# Design review: a minibinder for an actinomycete ATP-binding protein

The starting design is a 63-residue minibinder against an ATP-binding protein from Actinomycetes, shown here as what may be a single domain.

Target: MADASPPALLLNGTYGVGKSAVLDHVGDLLAEAGRPFSLMDVDGFHRSWPPASWDPENVVVEARAMAAAWALFQEAGPRQLVISGVVAERADLERYRDALGIDVRCVRLSASPATVEARLRSRYDADRGAARDWHLARHADLAARLRAADLDETEIATDRRTPRQVAVAVLAVLDAGSRRDGVG

Starting design: PLEEGEAEVILEREKGRTVVELEARGADLNLSVAEQIRAAYERFNADVPPDADGAVVRFPLNV

Folding the sequences together gives this model.
Amino acid sequence: MADASPPALLLNGTYGVGKSAVLDHVGDLLAEAGRPFSLMDVDGFHRSWPPASWDPENVVVEARAMAAAWALFQEAGPRQLVISGVVAERADLERYRDALGIDVRCVRLSASPATVEARLRSRYDADRGAARDWHLARHADLAARLRAADLDETEIATDRRTPRQVAVAVLAVLDAGSRRDGVG
Amino acid sequence: PLEEGEAEVILEREKGRTVVELEARGADLNLSVAEQIRAAYERFNADVPPDADGAVVRFPLNV
């Protein structure tokens, strides 16, 4: 039966790499192609304080929010789910797969430290200085963790590219598939 | 080096995964270009072993 939703594609990447803008443009391309889709920014699902005592990192609530949103989206029929978020270890990936009930493929967006820092400074102006400084202090360590975890099937460089240019490459990787069925 | 209106995709092997770099100079990229990148990506992954660390191939794109 081929009327189930295909595997989700997760845009992985450190703070400031441009995941949200690229996600929007992937949606635009899918719409241009007449393909049903839903977009999900999972970073918004753990912005809750204080956490439950049994879920100190808000990872359980995040997964459950993803499951609920995905169930609602699919009421309109099978569709391509595209996610922006952070997968830093295998447990994150398995938790997302379990919550969504479909496979999740990871693609990592990357940029030089200088590019990331410029984007973070543009995103957080003077009245958000504490948020800006927090992200500036931590983006390089997270980028290194993502690279070391090695859970992404492909890296897409974003330096000096527009979000649409990056999204065209994301769509290409999405349509390439994670397996080469019947070949090898 | 790209001329105005040209595009290429650069595919590189790094520790068993593929790195994709899209270069475009003044070119609008669309679904047709996405399909060309997909074909290049699949060809690169088929032809270049996962352990060929540092391998680089460039594919011109018809814009």
């Amino acid at each position: 039966m081929a009327d189930a939703s295909p595997p989700a594609l997760l845009l992985n990447g450190t703070y400031g790499v441009g995941k949200s803008a690229v996600l929007d443009h992937v949606g635009d391309l899918l719409a241009e192609a007449g393909r049903p889709f839903s977009l999900m920014d999972v970073d918004g699902f753990h912005r809750s304080w204080p956490p439950a005592s049994w879920d100190p990192e808000n990872v359980v609530v995040e997964a459950r929010a993803m499951a609920a949103a995905w169930a609602l989206f699919q009421e309109a029929g099978p569709r391509q789910l595209v996610i922006s978020g952070v997968v830093a270890e295998r447990a994150d990936l398995e938790r997302y797969r379990d919550a969504l009930g479909i496979d999740v493929r990871c693609v990592r967006l990357s940029a030089s430290p200088a590019t990331v820092e410029a984007r973070l400074r543009s995103r957080y102006d003077a009245d958000r200085g504490a948020a800006r400084d927090w992200h500036l202090a931590r983006h390089a360590d997270l980028a290194a963790r993502l690279r070391a975890a090695d859970l992404d099937e492909t890296e897409i460089a974003t330096d000096r590219r527009t979000p649409r240019q990056v999204a065209v490459a994301v769509l290409a990787v999405l349509d390439a598939g994670s397996r080469r069925d019947g070949v090898g | 080096p790209l001329e105005e209106g040209e595009a290429e995709v650069i595919l590189e092997r790094e520790k068993g995964r593929t790195v994709v770099e899209l270069e475009a100079r003044g070119a609008d990229l669309n679904l047709s270009v996405a399909e060309q990148i997909r074909a290049a990506y699949e060809r690169f992954n088929a032809d270049v072993p996962p352990d060929a660390d540092g391998a680089v191939v460039r594919f011109p794109l018809n814009v």

The binder's second strand runs alongside a target strand, with binder T18 and V20 making backbone hydrogen bonds to target E155 and A157. The binder's helix, from L31 to E42, lies across the target's helical surface around V168 to A176 and reaches target L29, E32 and A33.

All structures and changes in binding described here come from a computer model's assessment of predicted interfaces, not from measurement. Each design is compared with the parent sequence, the best one so far. Mutated positions always belong to the binder.

## 1. V20I

V20 pairs its backbone with target E155 and A157 and rests its side chain on I156. With isoleucine, predicted binding is unchanged, and the parent sequence stays. The same contacts form, so the extra methyl group seems to fit without adding anything useful.

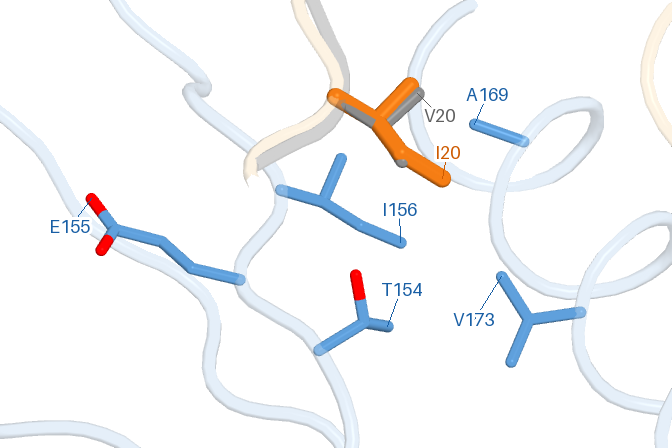
V20I near target E155, I156 and V173, with the old side chain gray, the new one orange and target residues blue. In every panel, a dashed line is a polar contact in that particular model; the description keeps to bonds found in a majority of the models.

## 2. T18S and L22Y

T18 pairs with the backbone of target E155, while L22 touches Q165 and hydrogen-bonds to R161 through its backbone. Predicted binding is greatly reduced, and both mutations are dropped.

Those contacts survive and S18 adds a hydrogen bond involving target T154, but binder L31 loses target L29. Serine's weaker strand preference or tyrosine's bulk could be responsible.

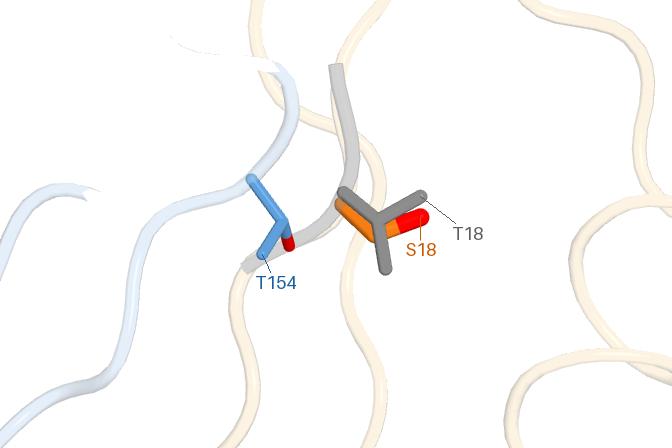
T18S beside target T154.

## 3. A24I

A24, on the second strand, only grazes target Q165. Isoleucine improves predicted binding, and A24I enters the parent sequence. I24 lies against both R161 and Q165 of the target. It probably covers nonpolar portions of these long side chains that alanine cannot reach, and its branched shape suits a strand.

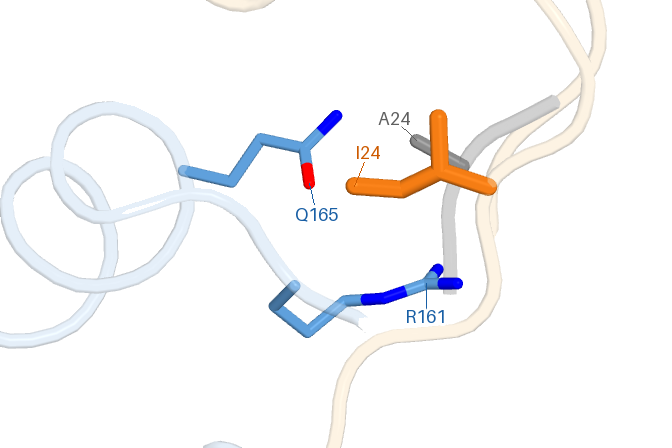
A24I with target R161 and Q165.

## 4. R17F and L31Y

R17 forms a salt bridge with target D150 and a hydrogen bond to the R147 backbone, but sits near the like-charged R108. L31 nestles against target L29, E32 and A33. The pair sharply reduces predicted binding and is discarded.

F17 trades its polar contacts for one with target T154. Y31 keeps A33 and reaches L171 and R35, but leaves target L29 and E32. The lost salt bridge or the ring's poorer fit at 31 may contribute.

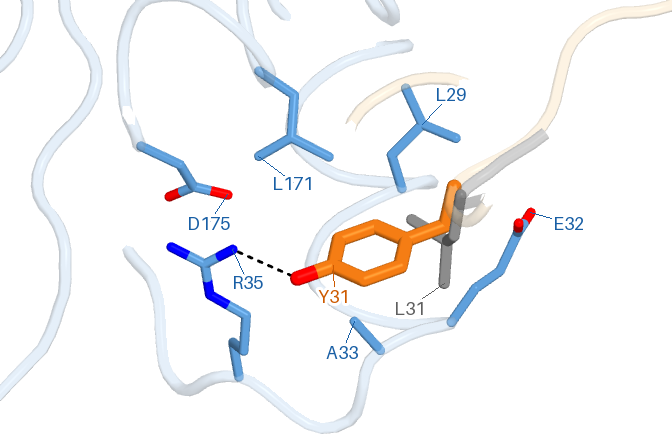
L31Y among target L29, E32, A33, R35 and L171.

## 5. V20R and R38M

V20 sits on target I156 within the strand pairing, and R38 stretches over A172, D175 and A176. Predicted binding is much reduced, so the parent sequence stands. The model cannot place this binder reliably, leaving no new contacts to interpret. Burying a charge at the nonpolar position 20 is a plausible cause, though R38M cannot be excluded.

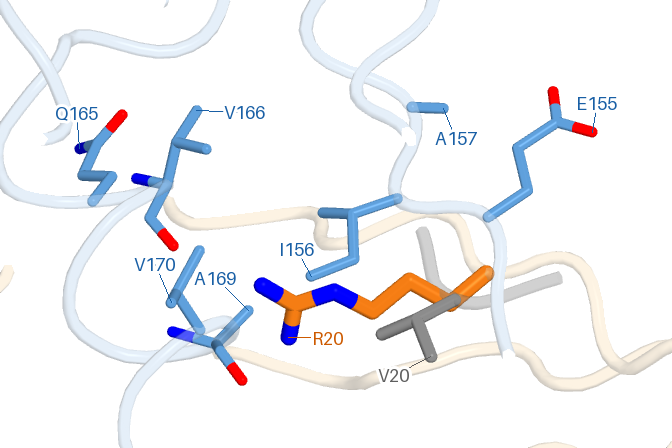
V20R, laid onto the earlier design's pose, near target I156, Q165, A169 and V170.

## 6. N30I and Y41F

Loop residue N30 brushes target R164 and V168. Y41 hydrogen-bonds to target T154 and lies against T154, V173 and A176. Here predicted binding is heavily reduced, and neither mutation is kept.

I30 remains marginal. F41 loses the hydrogen bond and the V173 contact, and binder E42 no longer bonds to target G177. The tyrosine hydroxyl may help seat the helix, although its removal is not tested alone.

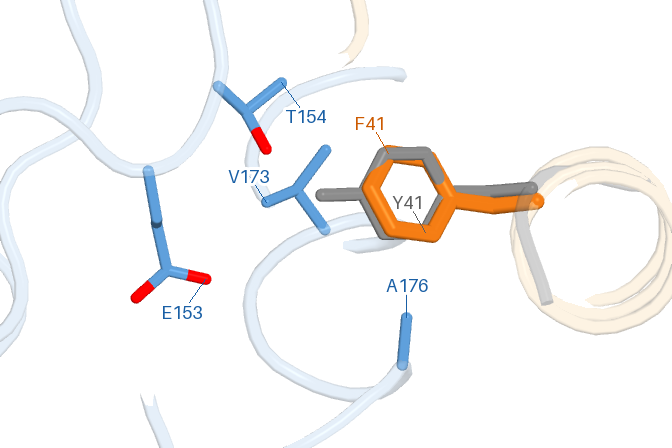
Y41F with target T154, V173 and A176.

## 7. N30V and E42N

N30 has only its faint contacts with target R164 and V168, whereas E42 touches A176 and hydrogen-bonds to the G177 backbone. Predicted binding is reduced, and the design is set aside. V30 finds no lasting partner, and the shorter N42 scarcely reaches A176. Either thinning of the interface could matter, as could asparagine's low helix preference.

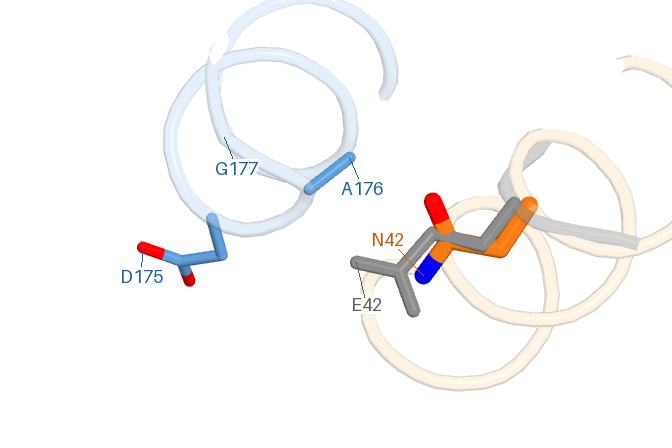
E42N near target D175, A176 and G177.

## 8. E14R and V33S

E14, on the first strand, lies close to the like-charged target E155. V33, on the helix, makes only glancing contact with target V168. Predicted binding is improved, and both mutations join A24I in the parent sequence.

R14 forms a salt bridge with E155, while S33 remains peripheral. Binder R17 also no longer sits close to target R108. Turning repulsion into attraction is the likeliest explanation, but the gain belongs to the pair.

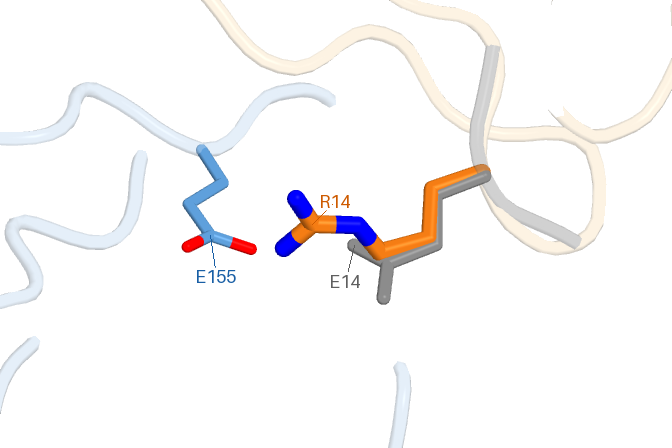
E14R beside target E155.

## 9. V20L

V20 still supplies the strand pairing and the contact with target I156. Leucine leaves predicted binding unchanged and is not adopted. It reproduces valine's contacts, suggesting that this site accepts modest aliphatic side chains with either branching pattern.

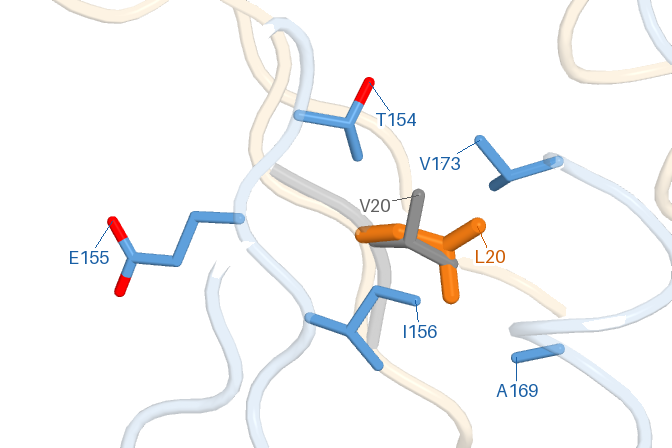
V20L near target E155, I156, A169 and V173.

## 10. E21Q and L22A

E21 leans on target A157 and forms a salt bridge with R160, and L22 covers Q165. A large reduction in predicted binding follows, so the parent sequence is retained.

Q21 keeps A157 but loses the salt bridge, and A22 offers only a backbone hydrogen bond to R161. Binder V20 and I24 also lose side-chain contact with target I156 and R161, respectively. A new salt bridge from binder D28 to target R164 apparently cannot offset the looser strand.

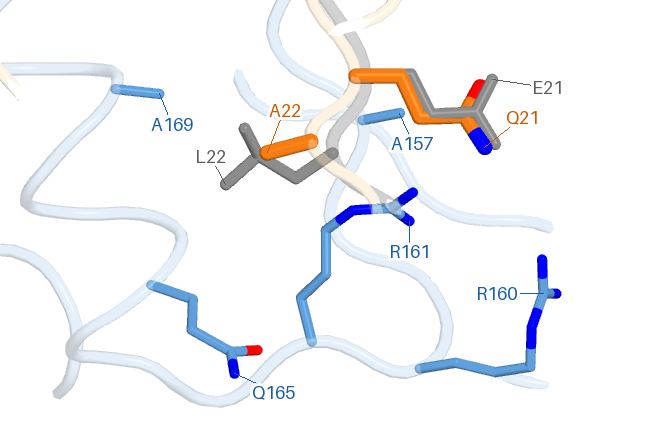
E21Q and L22A with target A157, R160, R161 and Q165.

## 11. I24L and E42D

I24 covers target R161 and Q165, with a backbone hydrogen bond to R161. E42 touches target A176 and bonds to G177. Predicted binding is essentially unchanged, and neither mutation is carried forward.

L24 covers the same residues and D42 still touches A176, but the hydrogen bonds disappear and D42 nears the like-charged target D181. These bonds may be dispensable, or new contacts, such as binder R38 with target R179, may compensate.

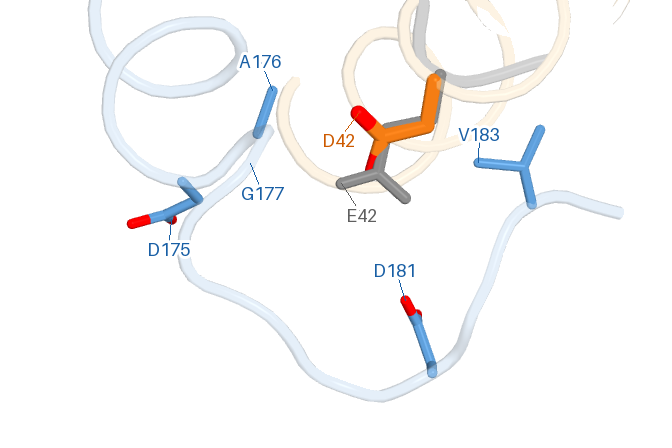
E42D near target A176, G177 and D181.

## 12. V20I and D47E

V20 rests on target I156, while helix residue D47 has no consistent contact with the target. The result is unchanged predicted binding, so the parent sequence remains. I20 again matches valine's contacts and E47 stays out of the interface. Binder Y41 loses target V173 at no evident net cost.

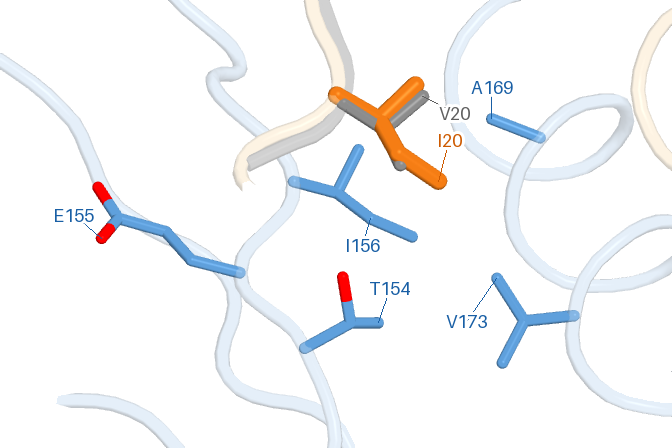
V20I with target T154, I156 and V173.

## 13. R14Y

R14 makes the salt bridge to target E155. With tyrosine there, predicted binding is strongly reduced, and arginine stays. Y14 has no stable partner and the binder shifts: I24 loses target R161, and L31 loses target L29 and E32. This suggests that the charge pair helps position the whole binder.

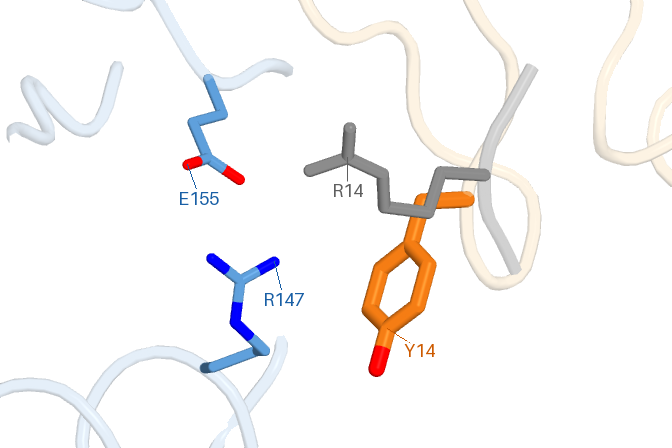
R14Y near target R147 and E155.

## 14. V20Y and L31M

V20 contacts target I156, and L31 fits against target L29, E32 and A33. Together the mutations greatly reduce predicted binding and are rejected.

Y20 keeps the strand pairing and spreads onto T154 and V173, both of which binder Y41 loses, so the two rings may compete for space. M31 keeps target L29 and gains L171 but gives up E32 and A33, another possible cost.

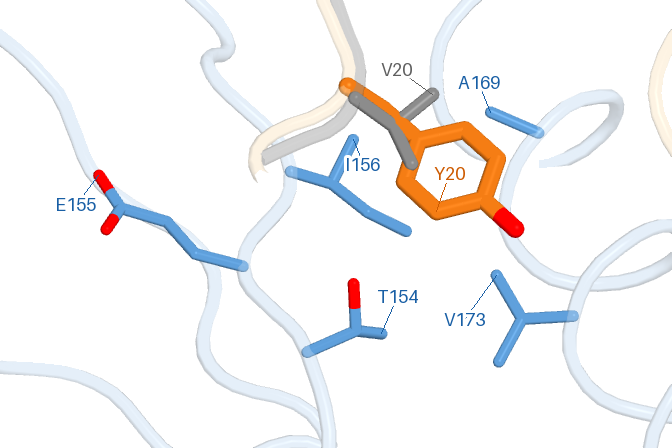
V20Y among target T154, I156, A169 and V173.

## 15. R38K

R38 lies across target A172, D175 and A176. Predicted binding is unchanged with lysine, which is not taken forward. K38 touches the same residues, suggesting that a long side chain serves here without arginine's particular head group.

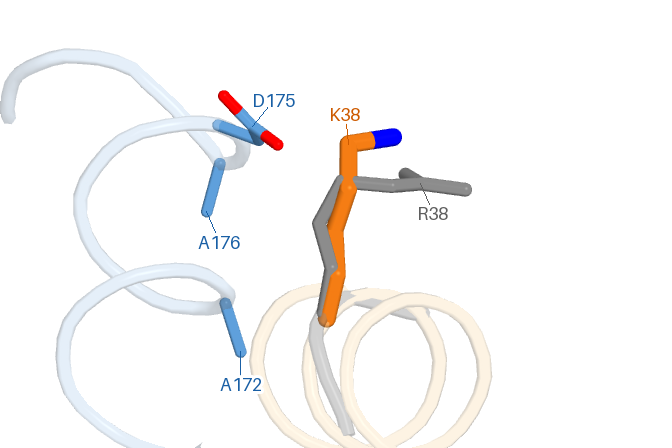
R38K over target A172, D175 and A176.

## 16. R58I

R58, on the third strand, makes no persistent contact with the target. Predicted binding is reduced by a wide margin, and R58 is retained.

I58 does not reach the target either, yet contacts along the second strand rearrange: V20 loses target I156, L22 moves from Q165 to R161, and I24 loses R161. An effect through the binder's own sheet is possible, but the contacts do not reveal the cause.

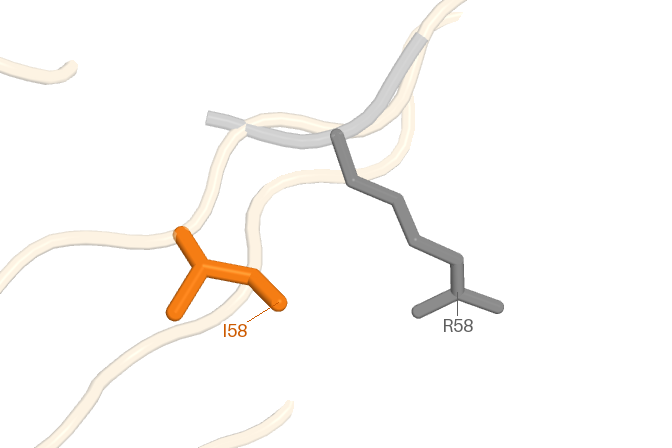
R58I, with the old binder laid onto the new pose and no target residue close enough to draw.

## 17. V19Q

V19 sits against target E155 in the paired strand. Glutamine reduces predicted binding and is not kept.

Q19 hydrogen-bonds to target R108 and E155, but the binder shifts. Its R14 salt bridge and T18 backbone pairing with E155 break, V20 leaves target I156, and binder E21 ends up near the like-charged E155. The new hydrogen bonds seem to come at the expense of strand alignment.

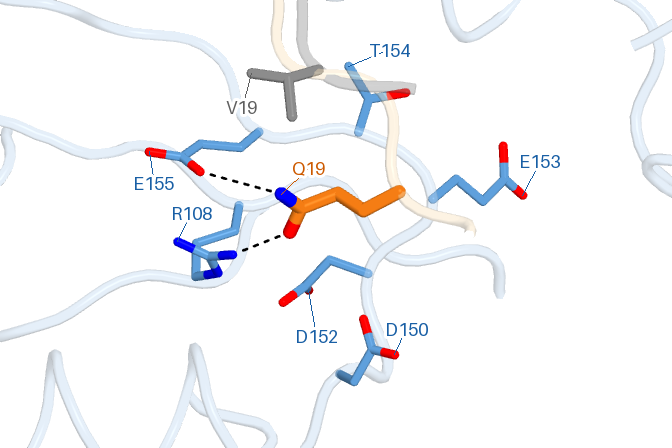
V19Q near target R108, E153, T154 and E155, with the old binder laid onto the new pose.

## 18. R17M and R38Q

R17 engages target D150 through a salt bridge and a hydrogen bond to its backbone, and R38 spans target A172, D175 and A176. Predicted binding comes out unchanged, leaving the parent sequence in place.

M17 instead lies against target R108, T154 and E155. Q38 preserves the old contacts and bonds to the D175 backbone. Neither positive charge appears essential when other contacts can substitute.

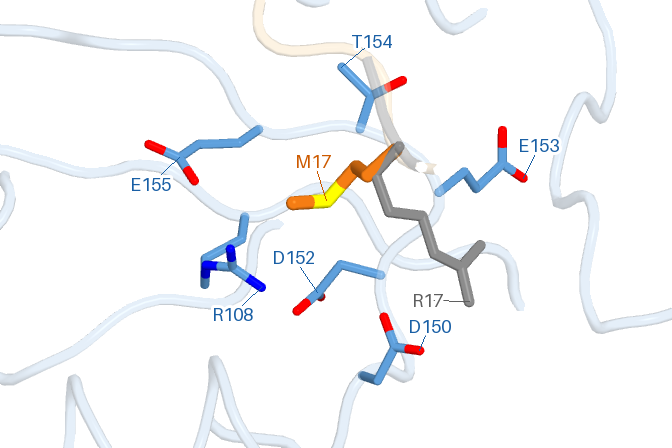
R17M with target R108, D150, T154 and E155.

## What this target wants from a binder

The best design overall is design 8, carrying E14R, A24I and V33S. Its predicted binding is greatly improved over the start, and its interface is modelled with confidence.

Final design: PLEEGEAEVILERRKGRTVVELEIRGADLNLSSAEQIRAAYERFNADVPPDADGAVVRFPLNV

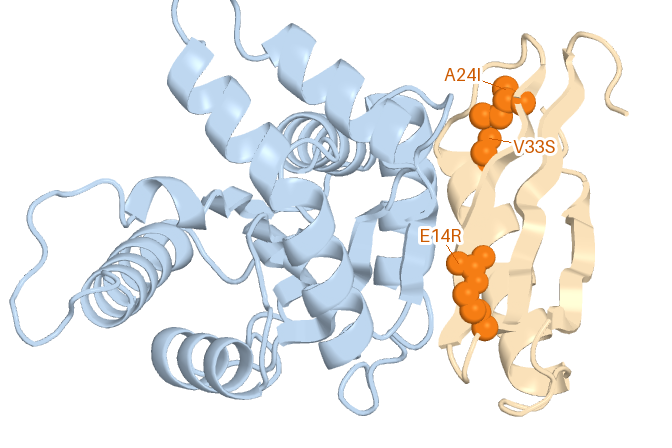
The final complex, with the target pale blue, the binder pale orange and side chains that differ from the start as orange spheres.

The predictions favor a binder strand paired in register with target E155 and A157. Binder position 14 does best with a positive charge facing E155, and 19 prefers valine to glutamine. Position 20 accepts valine, isoleucine or leucine against target I156, and 24 favors isoleucine or leucine over target R161 and Q165. Binder T18, L22 and E21, the partner of target R160, are worth keeping, although they were changed only in pairs.

On the binder's helix, the predictions favor leucine at 31 against target L29, E32 and A33, and tyrosine at 41 bonded to target T154, again on evidence from paired mutations. Position 38 tolerates arginine, lysine or glutamine along target A172 to A176, and 42 fares best in designs with an acidic residue touching A176. Position 17 can use arginine or, alongside Q38, methionine.

The predictions argue against charge or aromatic bulk at binder position 20, an aromatic ring at 31, and new hydrogen bonds that disturb the strand pairing. They also counsel caution away from the interface, where R58I is costly without touching the target.